Side-chain changes in a nanobody designed against a STAS domain protein

The starting design was a 120-residue nanobody (VHH), modelled against a largely helical face of a STAS domain-containing protein from Micrococcales. All three of its CDR loops and part of its framework met the target. Nothing was measured in a laboratory: every structure and outcome was a computational prediction.

Target sequence: MGLIEQAEATGGIDVVSSGGRTCVRMWGEVDGGLRDQASASMALALATTDPVVVDATDVRFIDSSGLAFILQLHLAAAESGQAVTLRDPNRAVLELLEMIGMGEAIVLEHVAPADRPAAS

Starting nanobody sequence: QLQLQESGPGLVKPSETLSLTCTVSGGSVSARFVYNSWIRQPPGKGLEWIGHIVYGRLTFYNPSLKNRVTISVDTSKNQFSLKLSSVTAADTAVYYCARLNLEEGIEFSRGQGTLVTVSS

Co-folded model of the target and the binder:
């Protein structure tokens, strides 16, 4: 199957809050071009004390810039005492973590949450 | 120039404590945007994350190691250390210290590794 090439919106990061949890959603191609979305998402996730889920379900590609964002969020949340879990069923993030020996460093989401955030 | 150097005994008896030290040159062991990590590779297997210390004081450990792990920092010597108690033959592996610096993107560094054999 061929890919449909588009000149716009190759990926994104946003934040959805529901049920006392903050979901940082990522999708598509996650790279340094998303720096502003990453910064805004970081600020929103850390503005509360709610647990954070990093949801990489719809990520097709992630590079070192995208991985750095996830790890920076994890560090900042650890400092504030916020729990962070990773939802990564396609292993896009986990494969990078495993290559550097950190494949178990972020707690995984064990069960899909019943209150899945609405897509915007 | 960042460098990491593992040191410690290469042979440890069963039931005793494995103890390794990582000396960091060219960067502070207590820097704010850094994971200082221990990872290992058992013979014929992939990399396994043991744990890390962030901000020079907050520790996170692989739950599969069941509280046998302690990671600590000596800021005066710019070192971080691993102690793994109650070792068995299953703990035989090449042990690496590693550092993931997130200050400007992602910078990963790893020592050469040191083989630790658990044997009578």
């Amino acid at each position: 199957m061929g890919l449909i090439e588009q000149a716009e919106a190759t990926g994104g990061i946003d934040v959805v809050s529901s049920g006392g949890r903050t979901c940082v959603r990522m999708w598509g191609e996650v790279d340094g071009g998303l720096r502003d979305q990453a910064s805004a998402s970081m600020a929103l996730a850390l503005a509360t004390t709610d647990p954070v889920v990093v949801d990489a379900t719809d990520v097709r590609f992630i590079d070192s810039s995208g991985l750095a964002f996830i790890l920076q969020l994890h560090l900042a949340a650890a400092e504030s005492g916020q729990a962070v879990t990773l939802r990564d069923p396609n292993r896009a993030v986990l494969e990078l973590l495993e290559m550097i020996g950190m494949g178990e460093a972020i707690v995984l989401e064990h069960v899909a949450p019943a209150d899945r955030p609405a897509a915007s | 120039q960042l460098q990491l150097q593992e040191s410690g005994p290469g042979l440890v008896k069963p039931s005793e404590t494995l103890s390794l030290t990582c000396t960091v040159s060219g960067g502070s062991v207590s820097a704010r945007f850094v994971y200082n990590s221990w990872i290992r590779q058992p013979p014929g297997k992939g990399l396994e994350w043991i744990g890390h210390i962030v901000y020079g004081r907050l520790t996170f450990y692989n739950p599969s190691l069941k509280n046998r792990v302690t990671i600590s920092v000596d800021t005066s010597k710019n070192q971080f250390s691993l102690k793994l108690s109650s070792v068995t033959a299953a703990d035989t592996a090449v042990y690496y210290c590693a550092r993931l610096n997130l200050e400007e993107g992602i910078e990963f560094s790893r020592g050469q590794g040191t083989l630790v054999t658990v044997s009578s």

Residues are numbered sequentially along each chain, without an antibody numbering scheme. In the starting model, Y35 of CDR1 lay against target L71, L75 and M102 and hydrogen-bonded to target H74 and the L71 backbone. From CDR2, V54, Y55 and F60 together covered target L75, A78 and E79. From CDR3, L100, L102, I106 and F108 spread over the target helix between S64 and Q72 and across to target I100 and M102. The framework met the target loop from G101 to A105, where binder N62 hydrogen-bonded to target E104 and binder E48 brought a like charge close to it.

Each round made a mutation in the best design so far, called the reference.

1. Grafting L100I onto the starting design greatly improved its predicted grip on the target. This CDR3 leucine had touched target L71, I100 and M102, and isoleucine kept only I100 and M102. Elsewhere, binder R32 gained a salt bridge to target E79 and binder Y35 a hydrogen bond to the target L75 backbone, while binder L102 left target A68. Isoleucine branches closer to the backbone, which may have let the surrounding interface seat better. The variant became the reference.

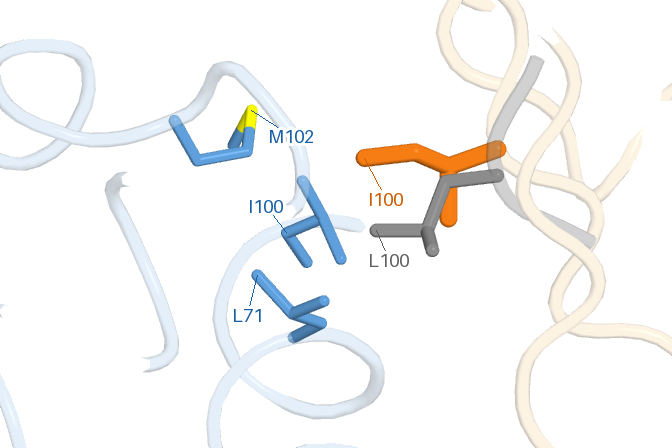
Binder mutation L100I beside target L71, I100 and M102, with the old side chain gray, the new one orange and target residues blue. Dashes in these pictures mark polar contacts in a single prediction; a bond that most other predictions lack is treated as absent in the text.

2. For Y35F, the computed verdict was a severely impaired binder. Phenylalanine still lay against target L71, H74, L75 and M102, but without the hydroxyl it lost the hydrogen bonds to H74 and the backbone of L71 and L75. A new bond from binder H52 to target H74 did not compensate, suggesting that the ring alone was insufficient here. Tyrosine was retained.

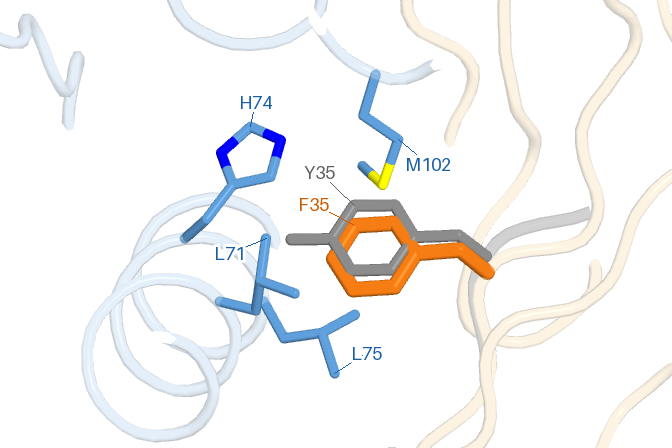
Binder mutation Y35F with target L71, H74, L75 and M102.

3. In silico, the F33W variant's affinity improved over the reference. Phenylalanine at this CDR1 position had only grazed target L75, whereas tryptophan rested on both Q72 and L75. The larger ring probably reached helix surface that the smaller one could not cover, outweighing a lost contact between binder L102 and target L75. F33W was carried forward.

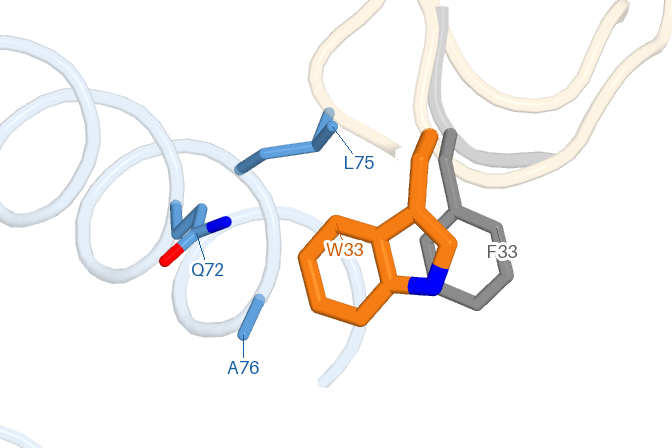
Binder mutation F33W with target Q72, L75 and A76.

4. Adding I106L to the reference tightened its modelled grip. Both isomers touched target L67 and A68, so this CDR3 residue's own contacts did not explain the gain. Binder L102, however, regained target A68, hinting that leucine's shape let the loop settle better against the helix. I106L joined L100I and F33W in the reference.

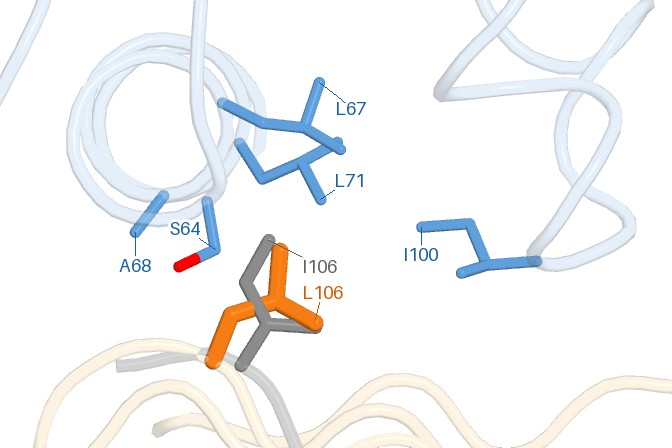
Binder mutation I106L with target S64, L67, A68, L71 and I100.

5. The L106F variant was predicted to be an equivalent binder. Phenylalanine kept target L67 and A68 and extended to target S64, L71 and I100. The wider footprint brought no clear benefit, perhaps because leucine already covered the nonpolar surface that mattered. Leucine stayed in the reference.

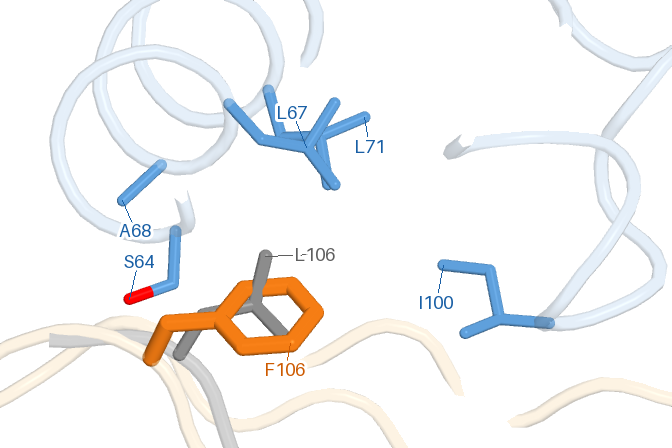
Binder mutation L106F with target S64, L67, A68, L71 and I100.

6. With L102T, computed affinity was on par with the reference. Leucine in this CDR3 position had lain against target A68, L71 and Q72, while threonine kept only the L71 contact and the backbone hydrogen bond to Q72. Binder W33 gained target A76, and binder Y35 lost its bond to the target L75 backbone. Leucine's full bulk seemed dispensable, but the mutation was not adopted.

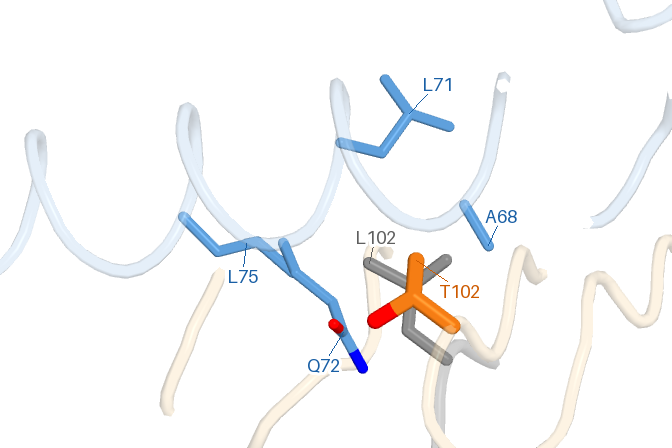
Binder mutation L102T with target A68, L71, Q72 and L75.

7. Introducing L106S sharply loosened the predicted grip. Serine traded leucine's nonpolar contacts with target L67 and A68 for contact with S64 and hydrogen bonds to the backbone of S64 and A68. Binder Y35 also lost its packing against target H74 and its bond to the L75 backbone. Polar groups give up bonds to water when they pair, so the new bonds probably could not repay the lost hydrophobic burial. The reference was unchanged.

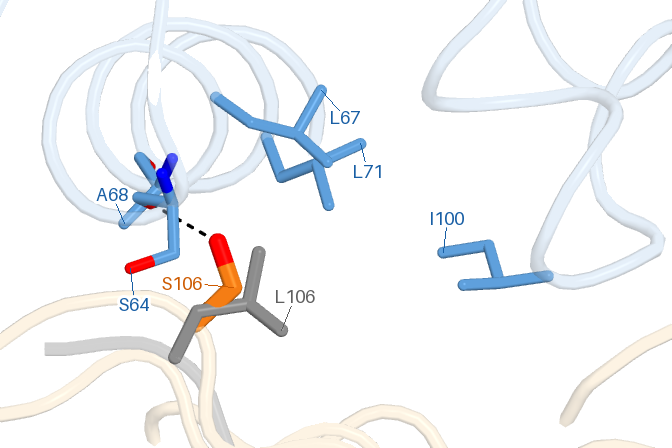
Binder mutation L106S with target S64, L67, A68, L71 and I100.

8. For L102W, the prediction was a greatly impaired binder. Leucine had fitted against target A68, L71 and Q72, but the tryptophan variant could not be placed reliably, so its contacts were unknown. Since the smaller threonine had been tolerated, crowding was a plausible but unconfirmed cause. Leucine was kept.

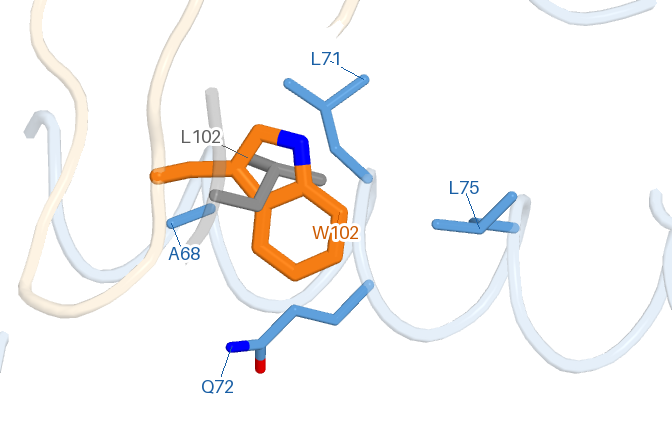
Binder mutation L102W with target A68, L71, Q72 and L75.

9. The Y55N variant's modelled affinity roughly matched that of the reference. This CDR2 tyrosine had leaned on target L75 and E79 and hydrogen-bonded to the L75 backbone. Asparagine instead bonded to target E79, which binder L58 now touched as well, while binder Y35 lost packing against target L71. The new interactions may have offset the losses. The mutation was set aside.

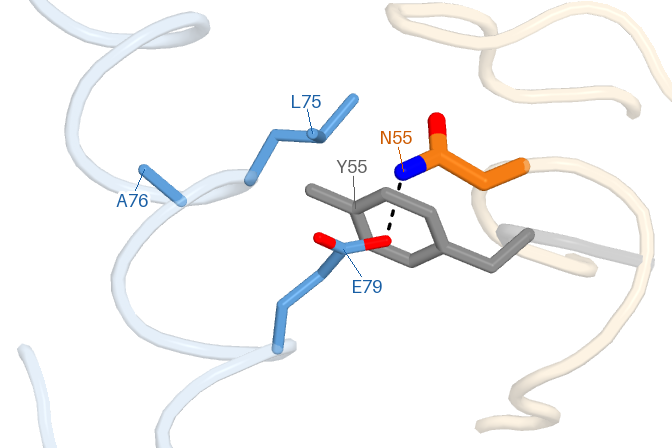
Binder mutation Y55N with target L75, A76 and E79.

10. Grafting S37M onto the reference left its predicted grip about the same. Serine at this CDR1 position had scarcely reached target M102, and the longer methionine settled against it. That target residue already had several binder partners, so further coverage may have been redundant. Serine remained.

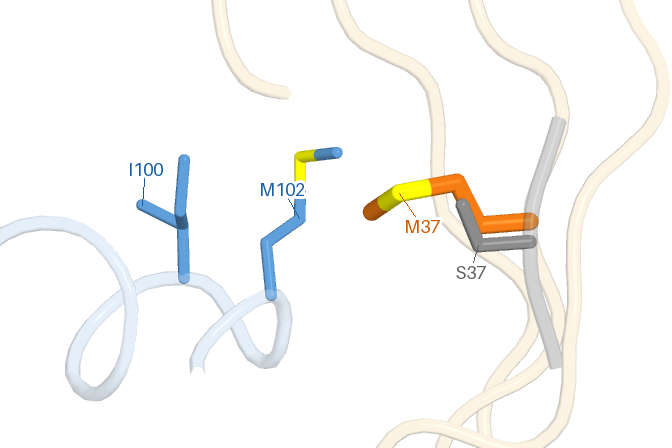
Binder mutation S37M with target I100 and M102.

11. The computed verdict on H52M was an impaired binder. Histidine in CDR2 had rested against target M102, whereas methionine contacted target A105 instead. The flat, rigid ring probably fitted against M102 in a way the flexible chain did not, despite methionine's greater hydrophobicity. The reference kept histidine.

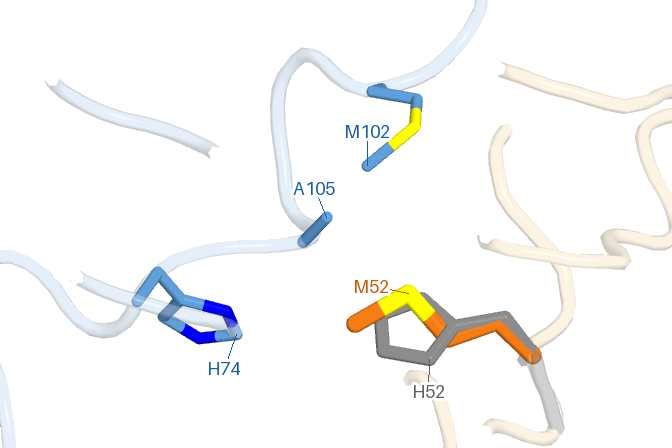
Binder mutation H52M with target H74, M102 and A105.

12. In silico, F108Y gave an affinity similar to that of the reference. The ring at this CDR3 position stayed on target I100, and the added hydroxyl bonded to that residue's backbone. The bond may only have repaid the cost of taking the hydroxyl out of water. F108Y was not carried forward.

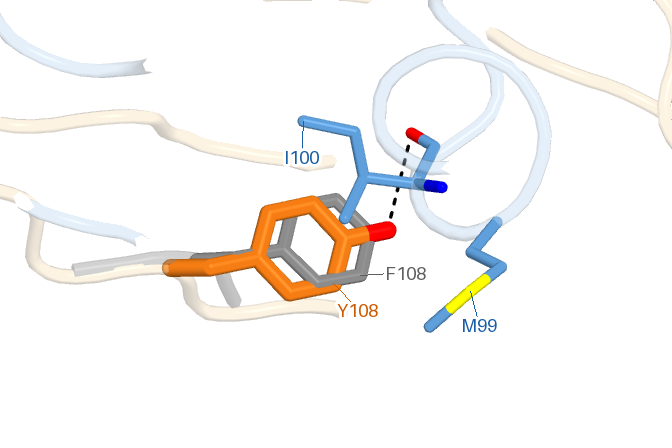
Binder mutation F108Y with target M99 and I100.

13. Placing F108W in the reference left the expected grip essentially unchanged. Like tyrosine, tryptophan preserved the contact with target I100 and added a hydrogen bond to its backbone. The similar performance of all three aromatics suggested that their shared packing was enough. Phenylalanine stayed.

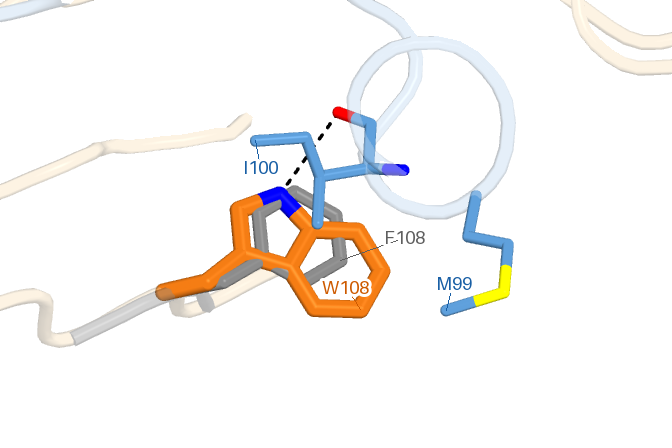
Binder mutation F108W with target M99 and I100.

14. The binder's I100D mutation was predicted to impair it severely. Isoleucine had nestled against target I100 and M102, but aspartate made only glancing contact with them. This probably both sacrificed packing and stranded a charge beside nonpolar side chains. Binder Y55 gained a hydrogen bond to target E79 and binder E48 no longer sat close to target E104, yet neither rescued the variant. Isoleucine was retained.

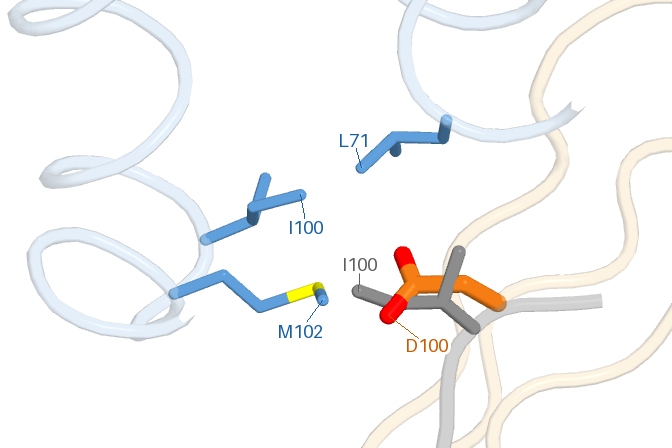
Binder mutation I100D with target L71, I100 and M102.

15. With Y35L, computed affinity declined relative to the reference. Leucine kept only target M102, losing tyrosine's packing and hydrogen bonds at target L71, H74 and L75. The nanobody also shifted: its W33 left target L75 and met target M42, and its W49 reached target M99 and I100. This suggested that tyrosine helped fix the binding orientation. The reference stood.

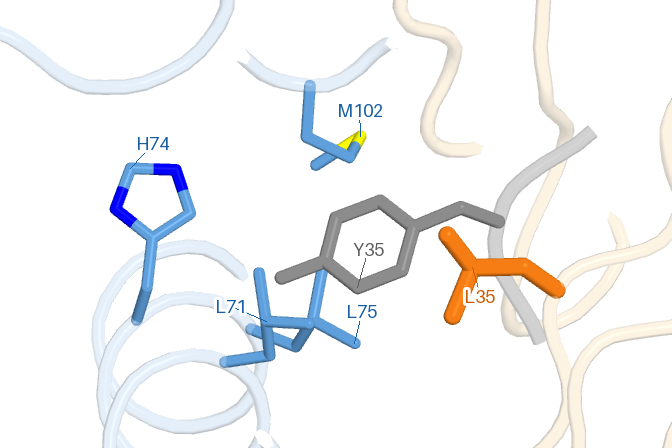
Binder mutation Y35L with target L71, H74, L75 and M102.

16. Introducing Y35S greatly weakened the modelled grip. Serine only brushed target M102 and reproduced none of tyrosine's hydrogen bonds, while binder I100 lost contact with target I100. A hydroxyl on so short a side chain apparently could not reach the partners that tyrosine's ring had brought within range. The mutation was discarded.

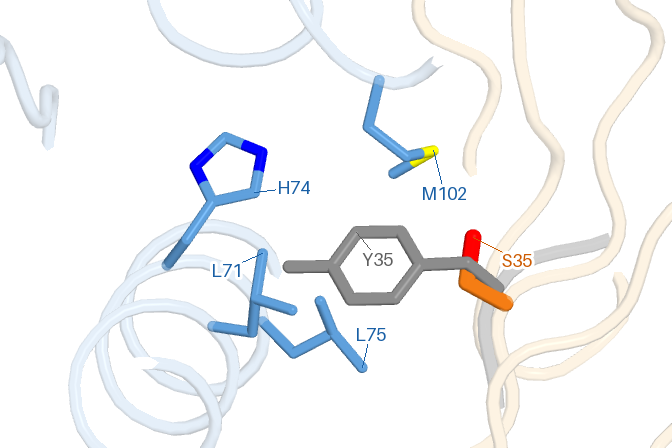
Binder mutation Y35S with target L71, H74, L75 and M102.

17. For Y55V, the predicted verdict was an equivalent binder. Valine gave up tyrosine's contacts with target L75 and E79 and found no lasting partner. Binder R57 moved onto both residues and replaced binder R32 in the salt bridge to E79. This takeover may explain the tolerance, even though binder Y35 lost its packing against target L71 and its bond to target H74. The reference kept tyrosine.

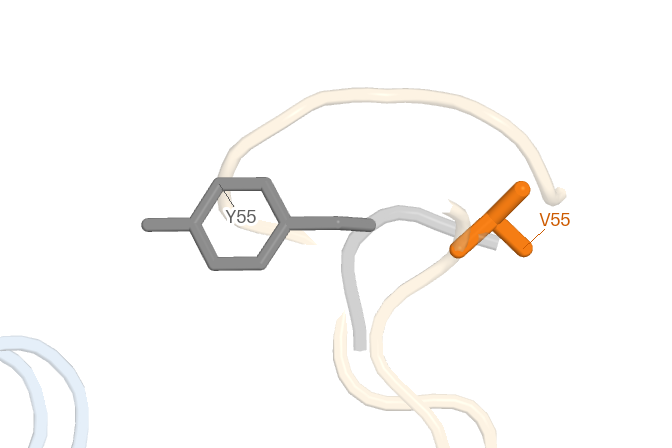
Binder mutation Y55V, with the old binder overlaid on the new pose and no target residue near enough to draw.

18. The Y35V variant's computed affinity fell far below that of the reference. Valine touched only target L75 and had no side-chain group to replace tyrosine's hydrogen bonds. Binder I100 again lost target I100. New CDR2 contacts with target H74 and A78 apparently could not make up for the missing reach and polarity. Y35V was not adopted.

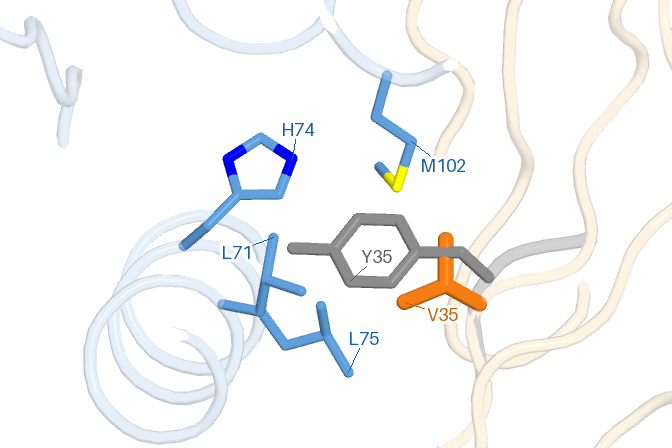
Binder mutation Y35V with target L71, H74, L75 and M102.

19. Grafting Y35M onto the reference loosened its predicted grip. Methionine kept target L75 and M102 but lost L71, H74 and the hydrogen bonds, and binder I100 parted from target I100. Every replacement for binder Y35 had lost its hydrogen bonds, a likely common cause, although the contacts did not explain why methionine and leucine cost less than phenylalanine. Tyrosine stayed.

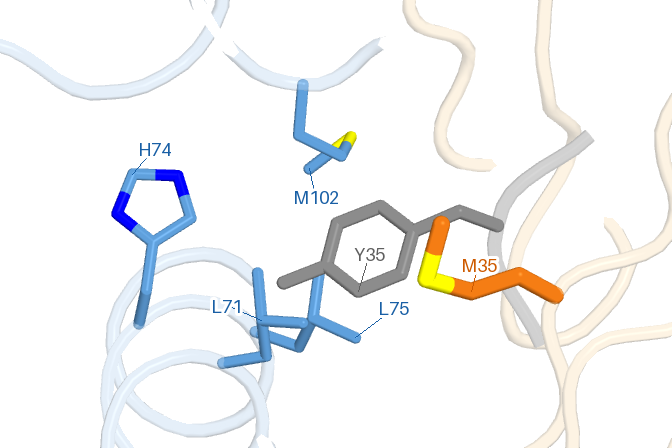
Binder mutation Y35M with target L71, H74, L75 and M102.

The best design overall was the reference established in round 4. It carried L100I, F33W and I106L, had a confidently modelled interface, and was predicted to bind far better than the starting design.

Final nanobody sequence: QLQLQESGPGLVKPSETLSLTCTVSGGSVSARWVYNSWIRQPPGKGLEWIGHIVYGRLTFYNPSLKNRVTISVDTSKNQFSLKLSSVTAADTAVYYCARINLEEGLEFSRGQGTLVTVSS

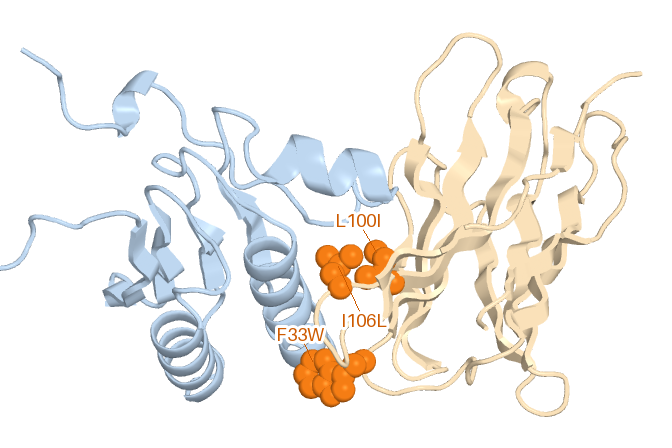
The whole final complex, with the target pale blue, the binder pale orange and the side chains that differ from the start shown as orange spheres.

Against this target, the predictions favored well-fitted hydrophobic side chains around a tyrosine at binder position 35, whose ring and hydroxyl together engaged the target helix at L71, H74 and L75. They favored isoleucine at binder position 100, facing target I100 and M102, and leucine or phenylalanine at binder position 106, over target L67 and A68. Tryptophan was preferred to phenylalanine at binder position 33, covering target Q72 and L75, and histidine to methionine at binder position 52, against target M102.

Other binder positions were more permissive: 102 accepted leucine or threonine, 108 any of the aromatics tried, 37 serine or methionine, and 55 tyrosine, asparagine or valine. Extra contacts or hydrogen bonds did not by themselves raise predicted affinity. The predictions argued against replacing binder Y35, putting a charge such as aspartate at position 100 or a small polar residue at 106, and enlarging position 102 to tryptophan.